The surface this binder covers is a largely greasy patch, rich in aromatic and aliphatic side chains, with positively charged residues along its edges. It belongs to a monooxygenase from an Alphaproteobacteria bacterium, and the binder is a 63-residue minibinder. Nothing here has been measured at the bench: every structure and every effect on binding is a computed prediction.

Target sequence: MIIAVVEIQMPPQMRRADIVAVFRDYGPKWHKVPGLIRKYYTLGDHHDTGGVFLWQSRAAAEAAYADPAWHKLIQERYGASPRVTYYDIPVIVDNEAGRLECQDVPQDEPIAAE

Starting binder sequence: QKISEEIESEERKLYLELFILFMQLQEIMILNPKNGSKKAIKKIDKKAEKARKKLKKLKKKKQ

Folding the sequences together gives this model.
Amino acid sequence: MIIAVVEIQMPPQMRRADIVAVFRDYGPKWHKVPGLIRKYYTLGDHHDTGGVFLWQSRAAAEAAYADPAWHKLIQERYGASPRVTYYDIPVIVDNEAGRLECQDVPQDEPIAAE
Amino acid sequence: QKISEEIESEERKLYLELFILFMQLQEIMILNPKNGSKKAIKKIDKKAEKARKKLKKLKKKKQ
Repeated sequence: MIIAVVEIQMPPQMRRADIVAVFRDYGPKWHKVPGLIRKYYTLGDHHDTGGVFLWQSRAAAEAAYADPAWHKLIQERYGASPRVTYYDIPVIVDNEAGRLECQDVPQDEPIAAE
Repeated sequence: QKISEEIESEERKLYLELFILFMQLQEIMILNPKNGSKKAIKKIDKKAEKARKKLKKLKKKKQ
């Protein structure tokens, strides 16, 4: 499993209630996305919004966001480039299930490649 | 004053329209990344361009 975090800086003139209404309208369209386990639509404290996505695999997440034309189109046409950051999940603490879950992730590399 | 409030209200509507168009584009590109939805993408892009032009005019009125 992998997390993708999508951040979009929103114009400060936009109201949170309008953004929430859009999230409610578009949320159901994600129920059948292959490899998507869970999605959180988010409102940030600093005029940022977006989502936190739990994907079955990096391949599934990258298929959704890998198209560089998507990033370029969004920046050119909407004046914002979504920031997408991926996180490996070596350990999950699941208090609802009462479990600790571990996953194999790349471990033999330094955090910053030189 | 009242004109400034009307301009700001219109700006919010245009930003909301752009956000909705962005969500529609994201839906098409994520749910259907390989198909021939080029026509739908072009329609969304045209609507977004019109909204951005209106925003540009409104910003000039504020200045």

The binder's first helix does most of the work. Its F19 sits among the target's M10, M14, I19, V22 and F23, and its F22 meets I8, W70, I74 and Y78. Further along, binder M23 touches V22, Y26 and Y41, and I30 touches W30 and A64. Charge helps at the edges: binder E27 pairs with target K29, and D45, on the second helix, pairs with target R77.

Each candidate below alters one or two binder residues in the best design so far. Try to guess each answer before reading on.

### Q24->M with I30->G

In the starting design, Q24 hydrogen-bonds to the target's Y26, while I30 rests against W30 and A64. Is the variant carrying both changes predicted to bind the target more strongly?

No, it appears to bind more weakly. The model gives no reliable placement for this variant, so its new contacts can't be read. One likely reason is that glycine has no side chain to offer W30 and A64, but methionine also gives up a polar partner for Y26, and the two changes aren't separated. The starting design stays the best so far.

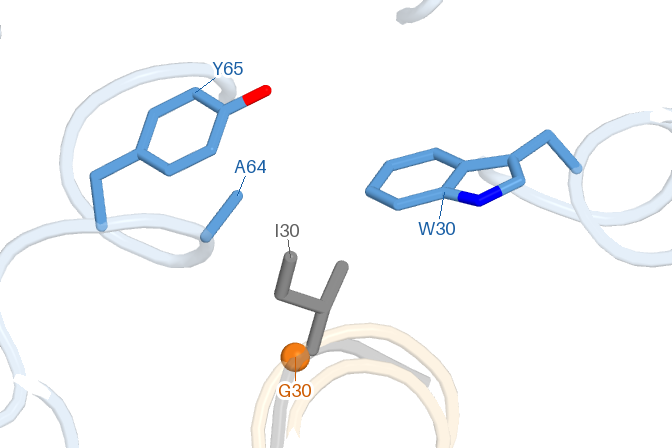
I30->G in close-up, with the old side chain in gray, the new one in orange and target residues W30, A64 and Y65 in blue. These views use one predicted model apiece and draw its polar contacts as dashes; the text goes by what most predictions agree on, which may be fewer bonds.

### M23->H with I30->V

M23 touches the target's V22, Y26 and Y41; I30 again starts against W30 and A64. What's the likely effect of making both changes?

Likely a gain in binding. H23 keeps V22 and Y26 but leaves Y41, and V30 now meets Y65 and W70. The hydrogen bond from Q24 to Y26 disappears, so it is evidently not essential to the predicted gain. Histidine, being both aromatic and polar, may suit the neighborhood of Y26, though the credit can't be divided between the two changes. Both are carried forward.

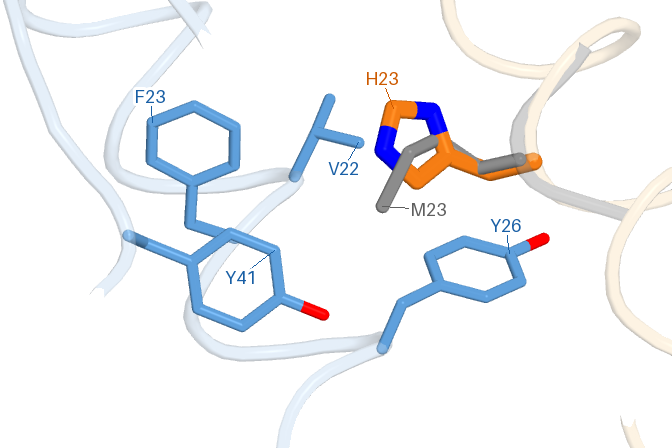
M23->H in close-up, with target residues V22, F23, Y26 and Y41.

### F22->E

In the best design so far, F22 lies against the target's I8, W70, I74, Y78 and P82. Will F22->E let the binder engage the target more strongly?

No, less strongly, according to the prediction. Of those five contacts, E22 keeps only I74. Nearby, V30 trades Y65 and W70 for W30. The probable reason is that a charged side chain is a poor match for such a greasy, aromatic setting. The change is dropped.

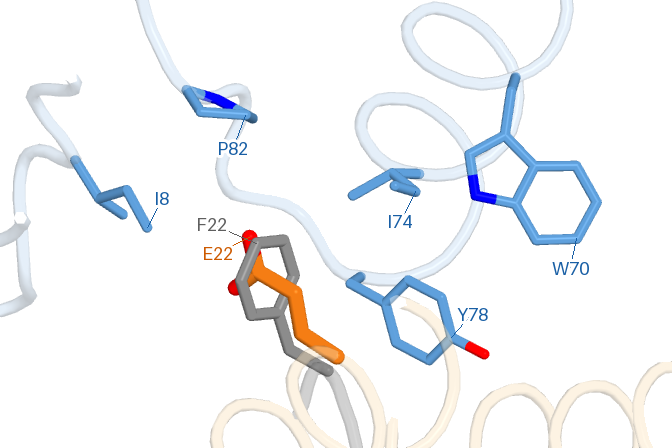
F22->E in close-up, with target residues I8, W70, I74, Y78 and P82.

### L16->I with H23->V

L16 touches the target's D18, and H23 touches V22 and Y26. Does this pair of changes weaken the interaction between the binder and the target?

Yes, it is predicted to weaken the interaction. Yet both new residues keep the old contacts, and Q24 even regains its hydrogen bond to Y26. Around them, M29 leaves A69, V30 swaps W70 for W30, and L31 leaves K29. Those shifts may matter, but the contacts don't settle the cause or say which change is to blame. The best design so far is unchanged.

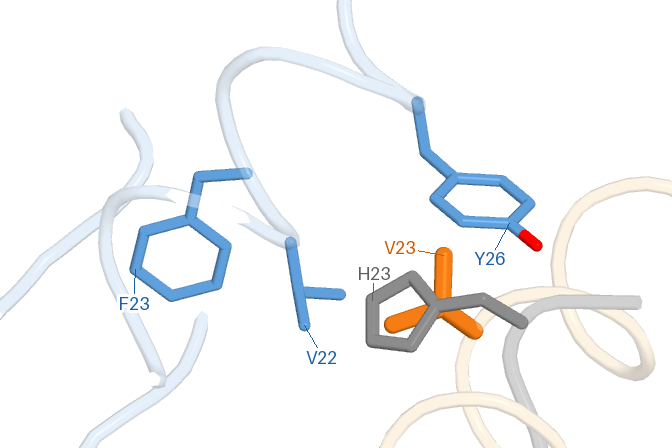
H23->V in close-up, with target residues V22, F23 and Y26.

### F22->Y with E27->Y

F22 still spans the target's I8, W70, I74, Y78 and P82, and E27 forms a salt bridge with K29. Is the variant with two tyrosines predicted to bind more strongly?

No, it appears comparable. Y22 keeps all five of phenylalanine's contacts. Y27 still touches K29 but can't form the salt bridge, and Q24 loses touch with Y26. Tyrosine's aromatic ring probably lets it stand in for phenylalanine at position 22. With no predicted advantage, neither change is kept.

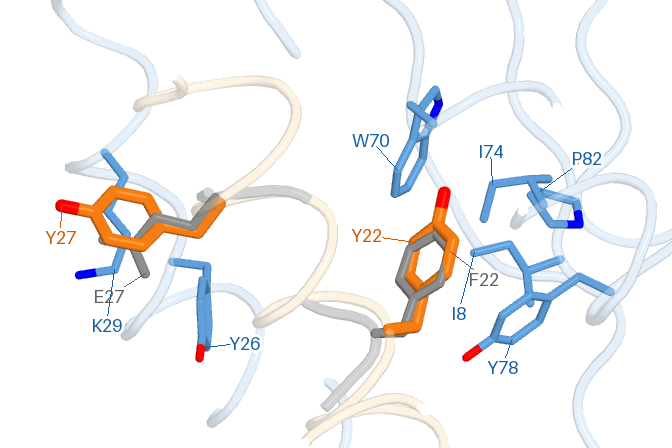
F22->Y and E27->Y in close-up, with target residues I8, Y26, K29, W70, I74, Y78 and P82.

### I20->W

I20 makes a single notable contact, with the target's V22. What's the likely effect of replacing it with tryptophan?

Likely a loss in binding. This is a useful surprise, because W20 touches more of the target than isoleucine did: V22, D25 and Y26. Q24, meanwhile, loses its contact with Y26. Tryptophan's bulk may disturb its surroundings, but the contact list alone doesn't explain the result. I20 stays.

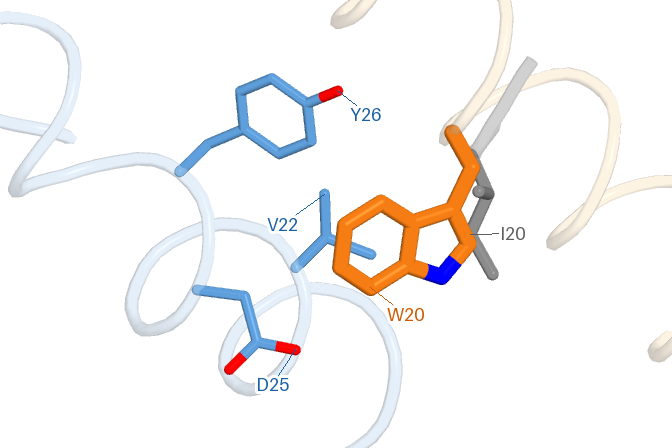
I20->W in close-up, with target residues V22, D25 and Y26.

### F22->W

F22 has now been seen as glutamate and as tyrosine, and its partners remain I8, W70, I74, Y78 and P82 of the target. Will F22->W let the binder engage the target more strongly?

No, about as strongly, by prediction. W22 holds on to I8, W70, I74 and Y78 and gives up P82, while M29 picks up L73. Like tyrosine, tryptophan is large and aromatic, which probably explains why little changes. Phenylalanine remains in the best design so far.

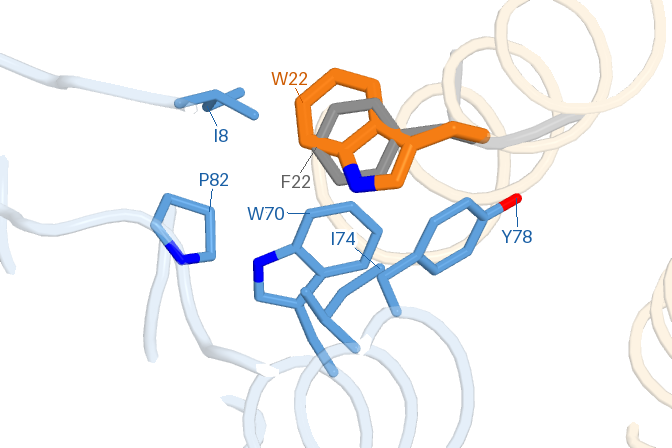
F22->W in close-up, with target residues I8, W70, I74, Y78 and P82.

### F19->L with M29->T

F19 is surrounded by the target's M10, M14, I19, V22 and F23, and M29 touches A69 and W70. Does this pair of changes weaken the interaction?

Yes, and the predicted loss is large. No trustworthy pose emerges, so there are no new contacts to compare. Both replacements are smaller, and threonine is also more polar, so lost greasy contact is a reasonable suspicion. How much each change contributes is unknown. Neither is carried forward.

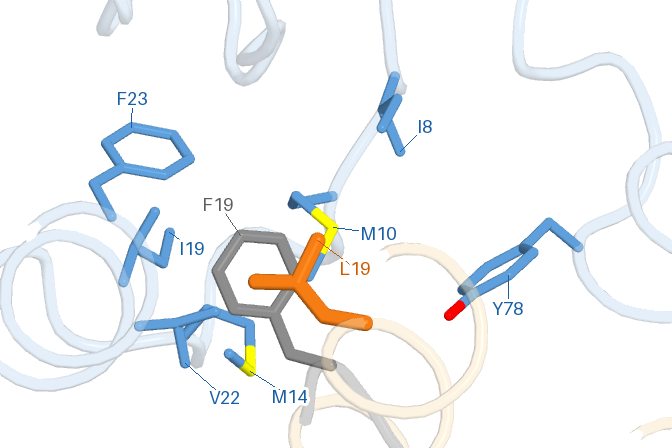
F19->L in close-up, with target residues I8, M10, M14, I19, V22, F23 and Y78.

### L31->I

L31 touches the target's K29 and W30. Is the L31->I variant predicted to bind the target more strongly?

Yes, it appears to bind more strongly. I31 keeps K29 and W30 and adds V33. Elsewhere, the side chain of R12 gains a hydrogen bond to the backbone of Q13, and E49 now touches R77, though Y15 lets go of Q13. The extra greasy contact with V33 is a plausible contributor. As the only change made, L31->I accounts for the predicted gain, and it joins the best design so far.

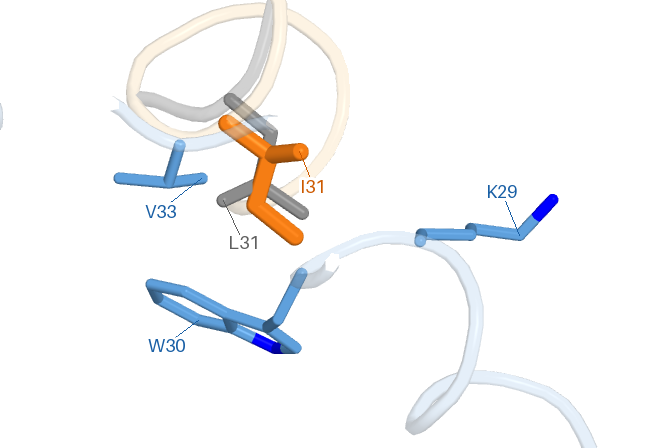
L31->I in close-up, with target residues K29, W30 and V33.

### Q26->W with E49->Y

Q26 rests against the target's W30 and W70, and E49 pairs its negative charge with R77. What's the likely effect of these two changes together?

Likely a loss in binding, and a large one. W26 reaches V6, W30, Y65 and W70, so it gains contacts, whereas Y49 scarcely meets R77 and cannot form the salt bridge. E11 also loses its hydrogen bond to Q13. The lost charge pairing may contribute, but the pair leaves the main cause open. Both changes are set aside.

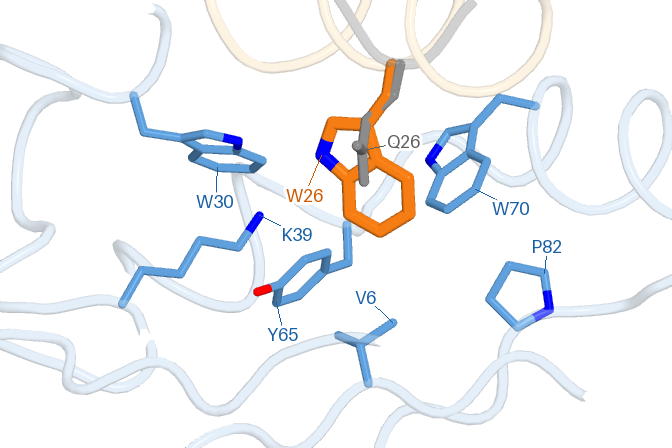
Q26->W in close-up, with target residues V6, W30, K39, Y65, W70 and P82.

### I41->T with A48->T

Both positions lie on the second helix, where I41 only grazes the target's L73 and A48 only grazes Y78. Will these changes let the binder engage the target more strongly?

No, about as strongly, by prediction. T41 still does little, while T48 makes firmer contact with R77 and Y78. L18 gains a backbone hydrogen bond to Y78, but R12 loses its bond to Q13 and E49 its salt bridge with R77. These gains and losses may roughly cancel. The best design so far stands.

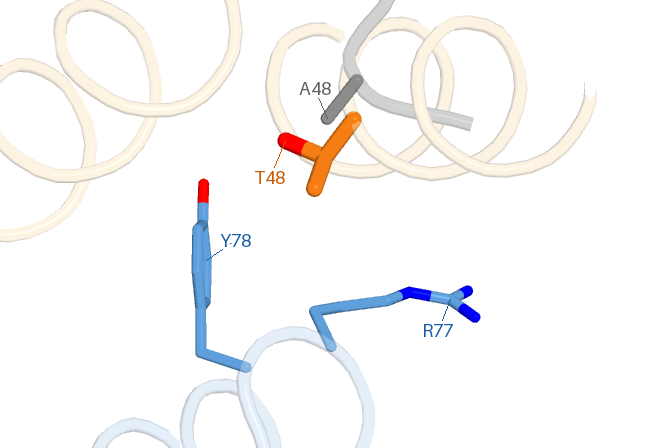
A48->T in close-up, with target residues R77 and Y78.

### L25->W

L25 packs against the target's L73 and Y78. Does L25->W weaken the interaction between the binder and the target?

Yes, it is predicted to weaken the interaction. W25 keeps L73 and exchanges Y78 for W70. In the surroundings, R12 loses its hydrogen bond to Q13, L16 leaves M14, and Q26 leaves W70. A side chain this large may be crowding its neighbors. Leucine stays.

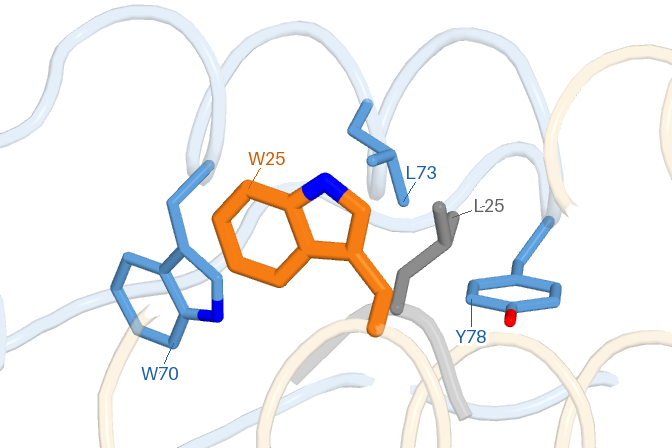
L25->W in close-up, with target residues W70, L73 and Y78.

### E11->L with Q26->E

E11 hydrogen-bonds to the target's Q13, and Q26 touches W30 and W70. Is the variant with both changes predicted to bind more strongly?

Yes, it appears to bind more strongly. L11 still touches Q13, though without the hydrogen bond, and E8 now supplies one instead. E26 keeps both tryptophans and adds a hydrogen bond to Y65. That new polar contact is a likely help, but the two changes were made together, so neither can claim the gain. E49 loses its salt bridge with R77 along the way. Both changes are carried forward.

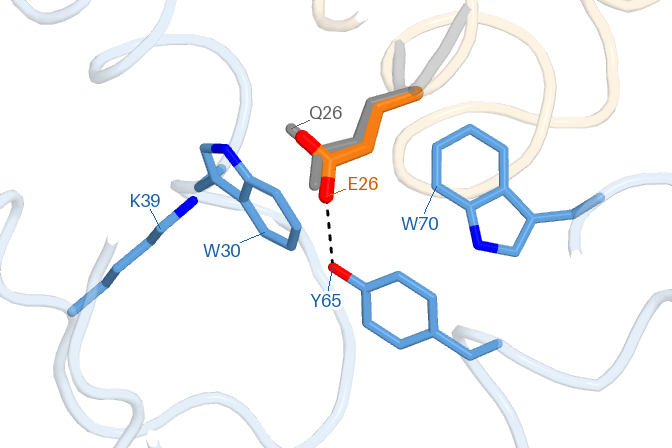
Q26->E in close-up, with target residues W30, K39, Y65 and W70.

### L11->M with A48->M

L11 touches the target's Q13, and A48 barely reaches Y78. What's the likely effect of placing methionine at both positions?

Likely no real change. M11 has only a faint contact with Q13, while M48 settles against R77 and Y78. L25 gains W70, but D45 no longer touches R77. Contact won at one site may offset contact lost at another. The best design so far keeps L11 and A48.

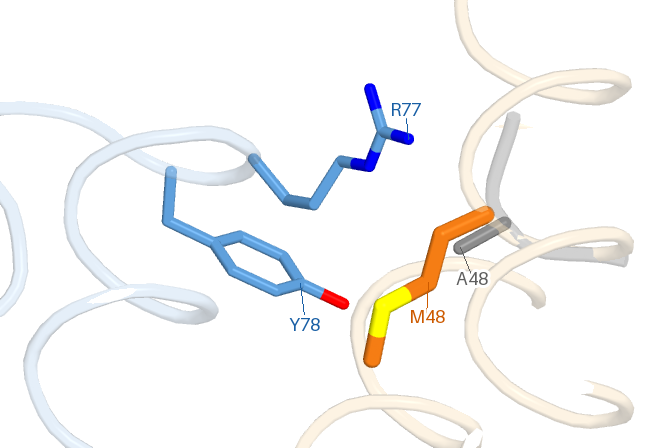
A48->M in close-up, with target residues R77 and Y78.

### D45->L with A48->M

D45 touches the target's L73 and forms a salt bridge with R77; A48 again starts with little contact. Will this pair let the binder engage the target more strongly?

No, about as strongly, by prediction. L45 keeps both L73 and R77 but, being uncharged, loses the salt bridge. M48 touches R77. The backbone hydrogen bonds from L18 and F22 to Y78 vanish, and L25 moves from L73 to W70. Added greasy surface may compensate for the lost charge pairing. Neither change is kept.

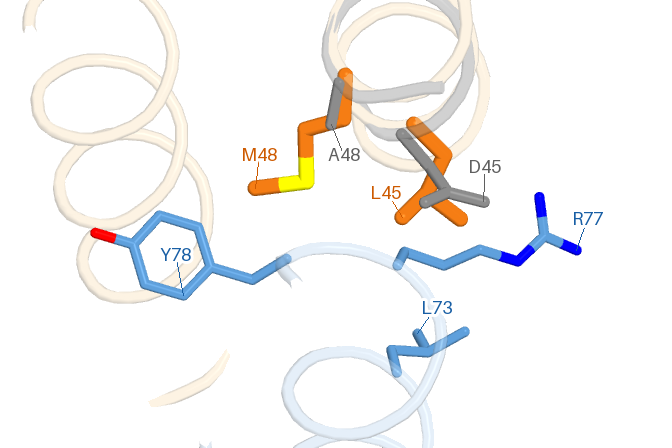
D45->L and A48->M in close-up, with target residues L73, R77 and Y78.

### A48->M with K54->E

A48 sits lightly by the target's Y78, and K54 has no steady contact with the target. Does this pair weaken the interaction?

Yes, and by a large margin in the prediction. No dependable pose is available, so the contacts can't explain it. A48->M came through two other pairings with little predicted effect, which points suspicion at K54->E or at the combination, but K54->E was never tried alone. Both changes are dropped.

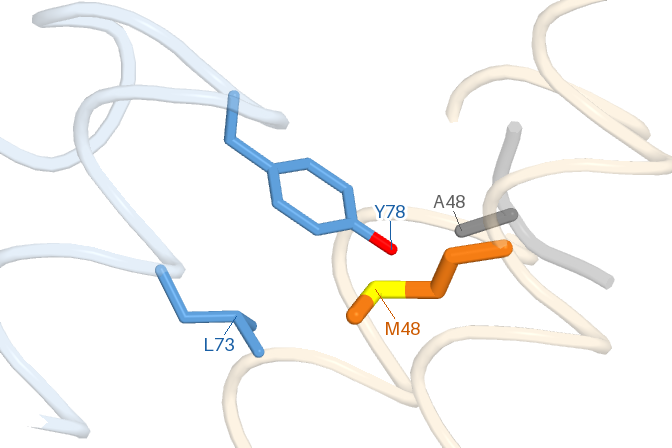
A48->M, with the variant laid onto the earlier design's pose, beside target residues L73 and Y78.

### The final design

The overall best is the design that carries E11->L, M23->H, Q26->E, I30->V and L31->I. It is predicted to bind far better than the starting design, and its modelled interface is confident.

Final binder sequence: QKISEEIESELRKLYLELFILFHQLEEIMVINPKNGSKKAIKKIDKKAEKARKKLKKLKKKKQ

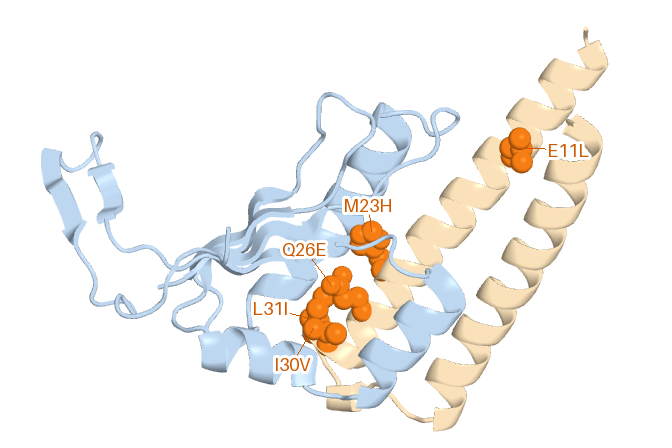
The whole final complex, with the target in pale blue, the binder in pale orange and the side chains that differ from the start as orange spheres.

### What this target wants from a binder

The predictions favor a first helix that presents a greasy, well-fitted face. Position 22 is the clearest lesson: phenylalanine, tyrosine and tryptophan perform alike beside I8, W70, I74 and Y78, while glutamate does worse. F19 fills another greasy site, and its loss to leucine, alongside M29->T, coincides with a large predicted drop, so keeping both F19 and M29 is the cautious choice.

Bigger is not better everywhere. Tryptophan is predicted to hurt at positions 20 and 25, even though at 20 it adds contacts. Medium-sized aliphatic residues are favored there, and at position 31 isoleucine beats leucine. Valine at 30 and histidine at 23 arrived together in a better design, so their separate worth is unsettled.

Polar groups help where they have a partner. Glutamate at 26 can hydrogen-bond to Y65 while still touching W30 and W70, although its gain is shared with leucine at 11. Negative charge at 27, 45 and 49 suits the target's K29 and R77, but no single salt bridge proves indispensable: variants without the one at 27 or at 45 rank about the same, and the one at 49 is absent from the final design.

On the second helix, position 48 tolerates threonine or methionine in some pairings without a predicted benefit. K54->E is best avoided until it is tested alone. Above all, the predictions favor judging a change by its fit and chemistry, since a longer list of contacts did not reliably mean a better design.